A nanobody against a DUF7514 domain-containing protein from Sordariales

The surface covered by this nanobody was a group of helices and adjoining loops on a DUF7514 domain-containing protein from Sordariales. It offered a nonpolar patch rimmed by charged side chains, along with stretches of a long, proline-rich tail. All the structures and effects described here were computed: each verdict came from a prediction of the interface, with no assay behind it.

Target sequence: MTTAAGETKDGTAYYGYLFTKAKPIPLATPVLDALLRAIALHIQNEIGDKNEKHLTPAKLAAFYKTAGHDWDSFFVEMPHLAISTVYSGLGCQHWLLPSDDDFAPPSIPALTLKGFVQWQTIQTLLGPQTQVPVLQFAAAHWALKHPDTGEPLPVDLPKEAFPSEADPDTDHWHQECARRARLKATEGDPPEPPKEPPKPDFTDRKVPYSHVRGHGGRWEDVP

Starting nanobody: QVQLVESGGGLVQAGGSLRLSCAASGFSISVWRMEWYRQAPGKEREGLARLTPNGHGTRYADSVKGRFTISRDNAKNTVYLQMNSLKPEDTAVYYCNVKDVLFRYPQENYWGQGTQVTVSA

Numbering is sequential along each chain, without an antibody scheme, and all swaps refer to the binder. In the starting model, CDR3 laid Leu102 and Phe103 on the nonpolar patch around target Val86, while binder Asp100 formed a salt bridge with target Arg182. CDR2 held the target segment from Val76 to Pro79, and the framework lay along the tail. Each mutant was built on, and compared with, the best design at that point, called the parent sequence.

1. It was through L102F+N109D that the binder was first modified, and its predicted affinity for the target fell sharply. Binder Leu102 had rested on target Ala82 and Val86, while Asn109 only grazed target Lys195. The mutant could not be placed reliably, so there were no new contacts to read. A rigid ring may have fitted poorly at 102, but its effect could not be separated from that of the added negative charge.

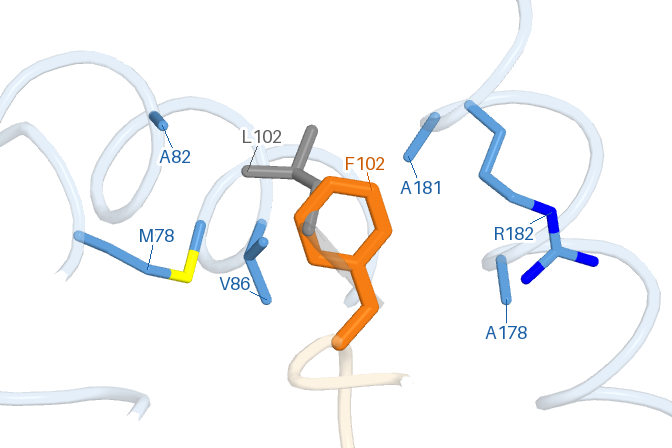
The L102F swap beside target Ala82, Val86 and Arg182, with the old side chain in gray, the new one in orange and target residues in blue. The close-ups each come from a single predicted structure, whose polar contacts are dashed; the description keeps to bonds found in a majority of the models.

2. When introduced into the starting binder, F103M impaired predicted binding. The phenylalanine had spanned target Val86, Leu90, His174, Ala178 and Ala181. Methionine reached target Cys177 but gave up Leu90 and Ala181, and as the binder shifted, its Tyr110 lost a hydrogen bond to target Glu192. Since both side chains are nonpolar, the patch seemed to prefer the breadth and stiffness of the ring.

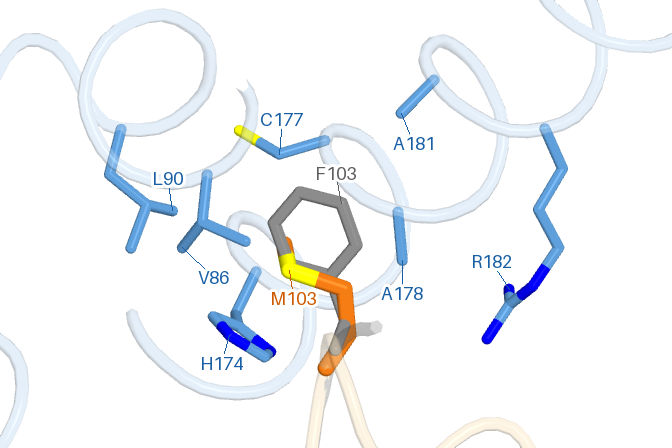
F103M among target Val86, Leu90, His174, Cys177, Ala178 and Ala181.

3. Predicted binding after L102V+Y110F was reduced. The shorter valine kept target Val86 but no longer reached Ala82. Binder Tyr110 had hydrogen-bonded to target Glu192 and leaned on Pro193, whereas phenylalanine, lacking the hydroxyl, found no lasting partner. The binder shifted, gaining contact with target Cys177 and Trp71 while its framework let go of some tail prolines. Either swap could have been responsible.

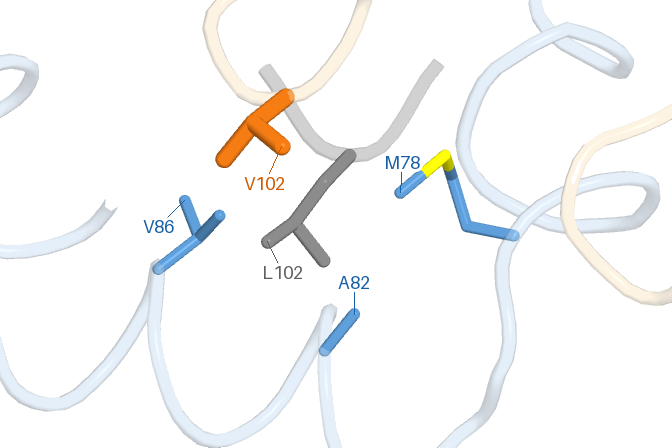
L102V next to target Met78, Ala82 and Val86.

4. L102R+N109T was predicted to favor complex formation. Arginine kept the contact with target Val86 and exchanged Ala82 for Met78, while Thr109, like the asparagine before it, only brushed target Lys195. The long aliphatic stem of arginine can cover nonpolar surface while leaving its tip in solvent. Still, the contacts did not readily explain the gain: the new charge sat near target Arg182, and in the shifted pose binder Phe103 lost target Leu90 and binder Tyr110 lost its hydrogen bond. This mutant became the parent sequence.

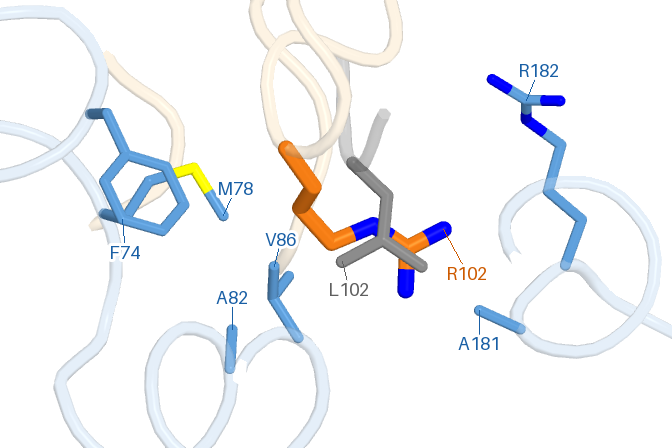
L102R with target Met78, Ala82, Val86 and Arg182.

5. N54W+F103T left the modelled hold on the target far looser than that of the parent sequence. Asn54 in CDR2 had hydrogen-bonded to the backbone of target Val76 and Glu77, and binder Phe103 had covered the nonpolar patch. No dependable arrangement emerged for the mutant. Tryptophan is a bulky substitute for a small amide, and threonine offers much less surface than a phenyl ring, so both sites may have suffered.

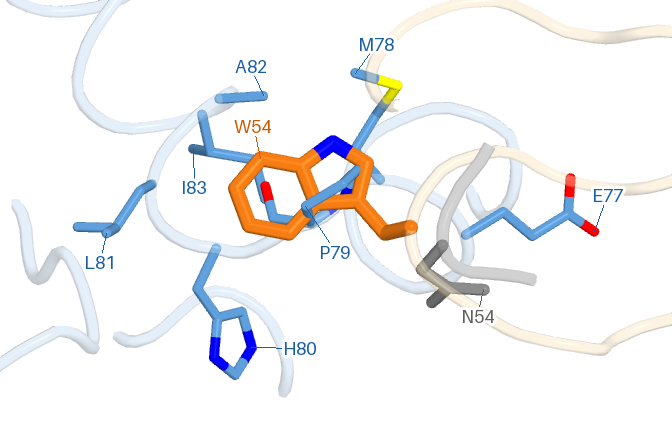
N54W near target Glu77, Met78 and Pro79, with the mutant laid onto the pose of the parent sequence.

6. With R104P, the binder's predicted affinity rose. This CDR3 arginine had lain against target Trp71, which proline hardly reached. The gains appeared elsewhere: binder Val101 met target Met78, binder Tyr105 settled on target Gly127, and the salt bridge from binder Arg33 to target Glu77, seen in the starting model, returned. Proline restricts the backbone and may have held the loop in a shape that presented its neighbors better. The swap was carried forward.

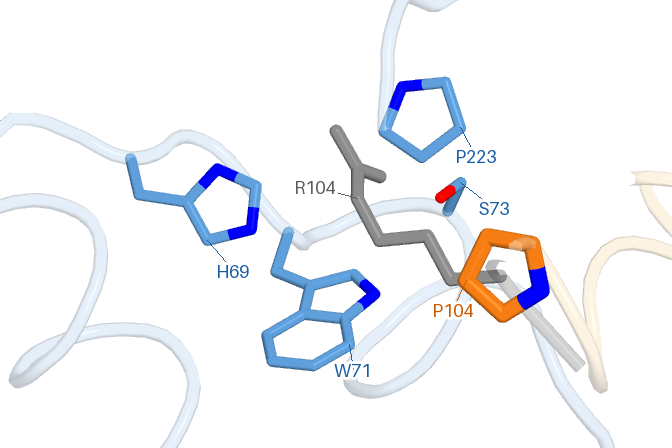
R104P alongside target His69, Trp71, Ser73 and Pro223.

7. Introducing G26K+R102F severely impaired computed binding. Gly26 in CDR1 had made no lasting contact, and lysine only skimmed target Thr186 and Asp189. Phenylalanine at 102 removed the like-charge pairing with target Arg182 and added Ala82 and Thr85 to the Met78 and Val86 contacts, but the binder now sat in a different pose. Both mutants bearing Phe102 had fared badly, which cast suspicion on the ring, although each carried a second swap.

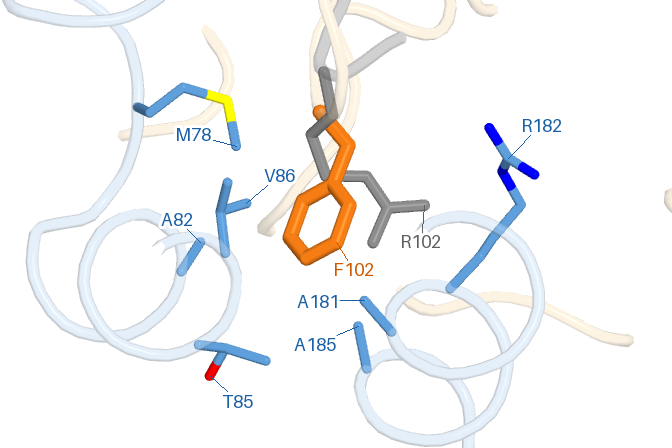
R102F against target Met78, Ala82, Thr85 and Val86, with the old binder laid onto the new pose.

8. After L48V+R102L, predicted binding was greatly reduced. Framework position 48 made only glancing contact with target Trp219 as either residue. The restored Leu102 returned from target Met78 to Ala82, keeping Val86. Elsewhere, binder Pro41, Arg59 and Tyr105 lost contacts with target Arg205, Arg218 and Gly127, respectively. This fitted a preference for arginine at 102, though valine at 48 might also have disturbed the framework.

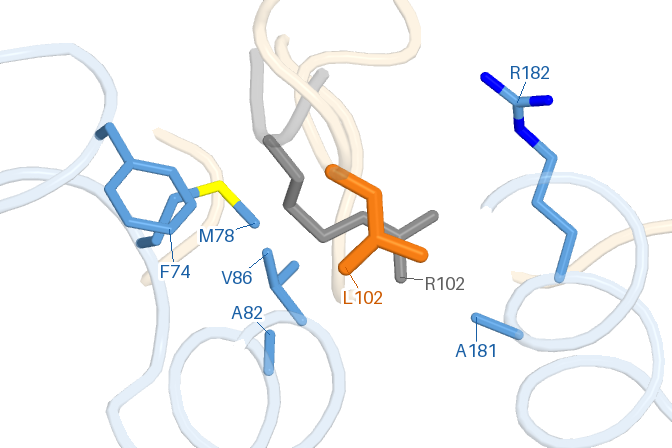
R102L amid target Met78, Ala82, Val86 and Arg182.

9. P106S+Q107P favored complex formation in the prediction. Binder Pro106 had scarcely met target Gln175. Serine sat against that residue, hydrogen-bonded to target His174 and made a backbone hydrogen bond to target Arg182. Binder position 107 went from having no stable partner to grazing Arg182. As the pose adjusted, binder Arg50 bonded to the backbone of target Trp219 and binder Pro104 closed on target Trp71, while binder Pro41, Val93 and Val101 lost some packing. Serine plausibly supplied polar anchoring and the relocated proline stiffness, but neither was tested alone. Both entered the parent sequence.

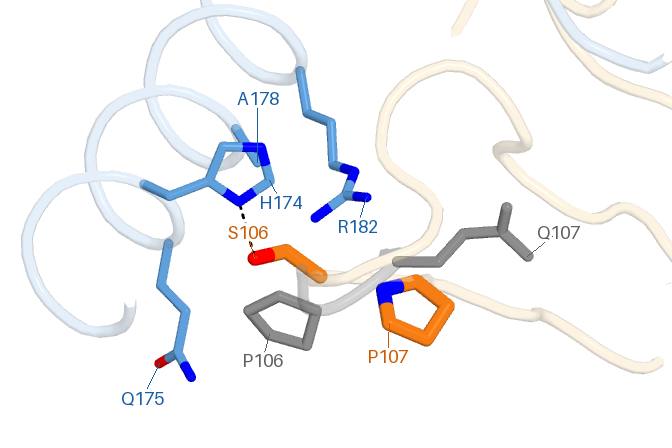
P106S+Q107P facing target His174, Gln175, Ala178 and Arg182.

10. S28H left the predicted hold on the target about as it was. Neither serine nor histidine at this CDR1 position made a persistent contact, which probably explained the indifference. The parent sequence kept its serine.

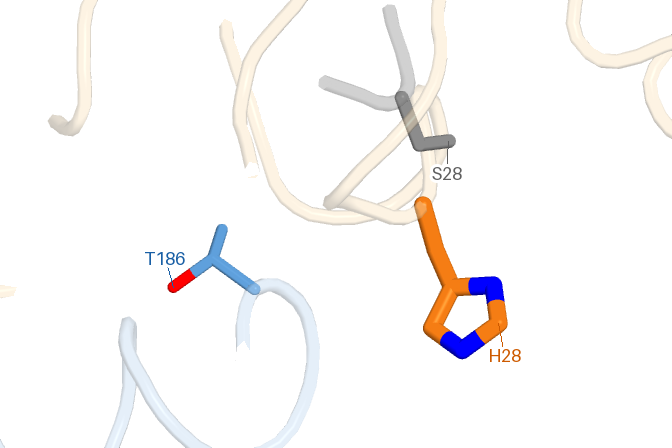
S28H shown with target Thr186.

11. The binder was next modified through V101Y, and its computed affinity held roughly steady. Like valine, tyrosine at this CDR3 position only brushed target Ser73, Phe74 and Met78, so the larger ring added no firm packing there. Binder Glu108 gained contact with target Lys195, while binder Arg33 lost a salt bridge to target Asp221. The swap was not retained.

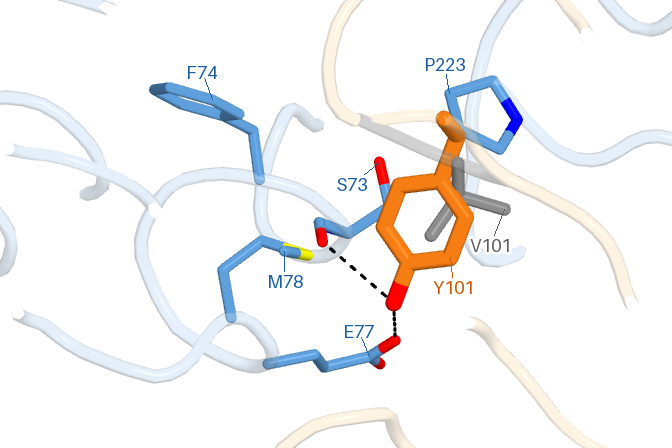
V101Y near target Ser73, Phe74 and Met78.

12. When introduced into the parent sequence, Y105S impaired predicted binding. The CDR3 tyrosine had rested on target Leu126 and Gly127 and hydrogen-bonded to Gln131. Serine lost these contacts and, in a shifted pose, bonded to target His174 instead. A hydroxyl on a short side chain apparently could not replace the reach and packing surface of tyrosine.

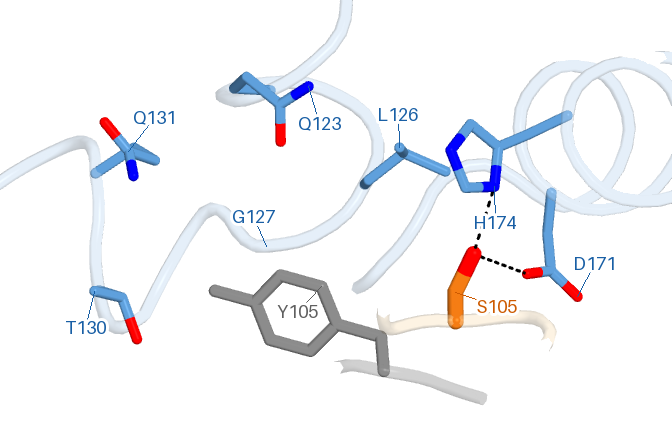
Y105S with target Leu126, Gly127, Gln131 and His174.

13. Modelled binding after T52L+F103V was much reduced. Thr52 in CDR2 had sat against target Glu77, and binder Phe103 against target Val86, His174, Ala178 and Ala181. The mutant's placement was too uncertain to assign contacts. Every replacement of Phe103 had now accompanied a loss, suggesting that the ring mattered, although leucine at 52 may also have crowded the CDR2 site.

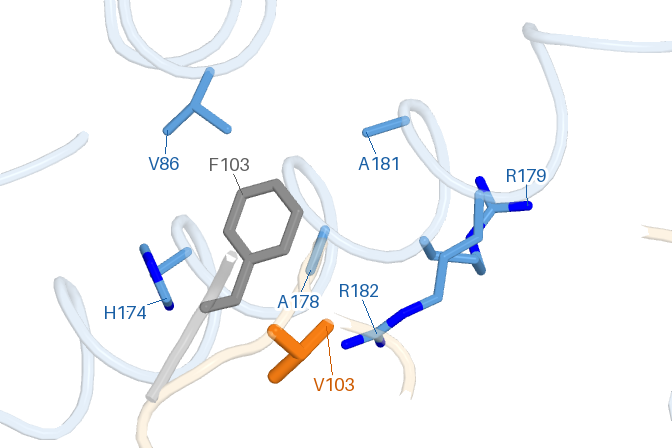
F103V among target Val86, His174, Ala178 and Ala181, with the mutant laid onto the pose of the parent sequence.

14. G26N+Y105S was predicted to disfavor complex formation. Asn26 lightly touched target Lys184 and Thr186, where glycine had had no steady partner. Ser105 gave up the tyrosine's packing and its bond to target Gln131, and merely skirted target Leu126, Asp171 and His174. The binder shifted, and its Arg33, Tyr37 and Arg59 lost polar links to target Glu77, Trp219 and Arg218, respectively. Because Y105S had been unfavorable alone, it was the likelier cause, and the parent sequence stood.

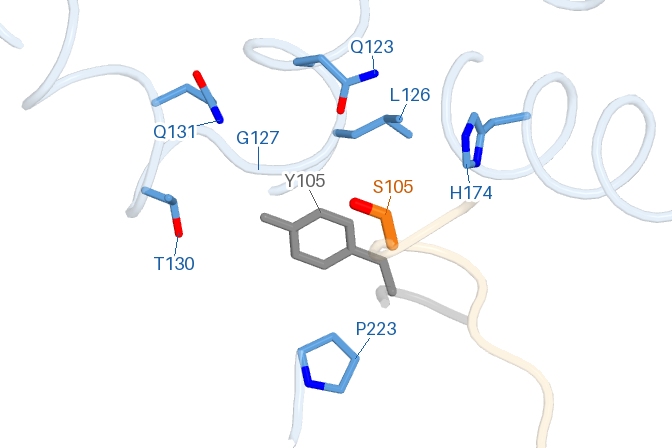
Y105S in the double mutant, beside target Leu126, Gly127, Gln131 and His174.

The best design overall was mutant 9, which carried L102R+R104P+P106S+Q107P+N109T, all in CDR3. It was predicted to bind far better than the starting nanobody, and its interface was modelled with confidence.

Final nanobody: QVQLVESGGGLVQAGGSLRLSCAASGFSISVWRMEWYRQAPGKEREGLARLTPNGHGTRYADSVKGRFTISRDNAKNTVYLQMNSLKPEDTAVYYCNVKDVRFPYSPETYWGQGTQVTVSA

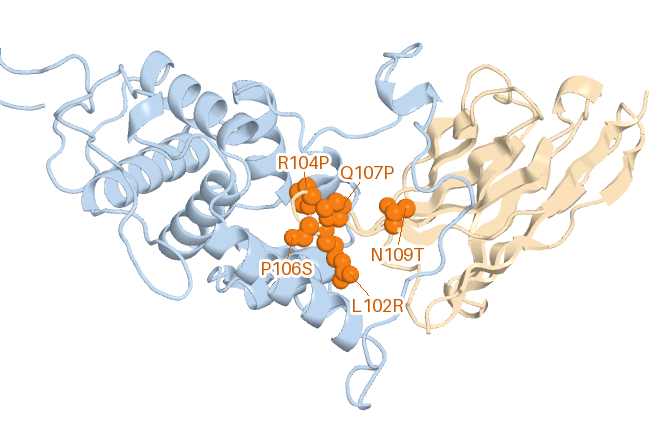
The whole final complex, with the target in pale blue, the binder in pale orange and the side chains that differ from the start as orange spheres.

The predictions favored a binder whose CDR3 presented two aromatic side chains: Phe103 on the patch formed by target Val86, His174, Ala178 and Ala181, and Tyr105 reaching target Leu126, Gly127 and Gln131. Single swaps supported both, as well as proline over arginine at binder position 104. Paired swaps, and thus weaker evidence, pointed to arginine at 102 across target Met78 and Val86, and to a small hydrogen-bonding serine at 106 followed by proline.

Around this core, the favored model paired binder Asp100 with target Arg182 and binder Arg33 with target Glu77 and Asp221. It also kept binder Asn54 on the backbone of target Val76 and Glu77, and gathered binder Glu35, Tyr37, Arg50 and Arg59 around target Trp219, though none of these was tested individually. The swaps tried at binder positions 28 and 101 made little difference. The predictions argued against losing the ring at 103 or 105 and, less directly, against phenylalanine, valine or leucine in place of Arg102 and bulkier side chains at 52 or 54.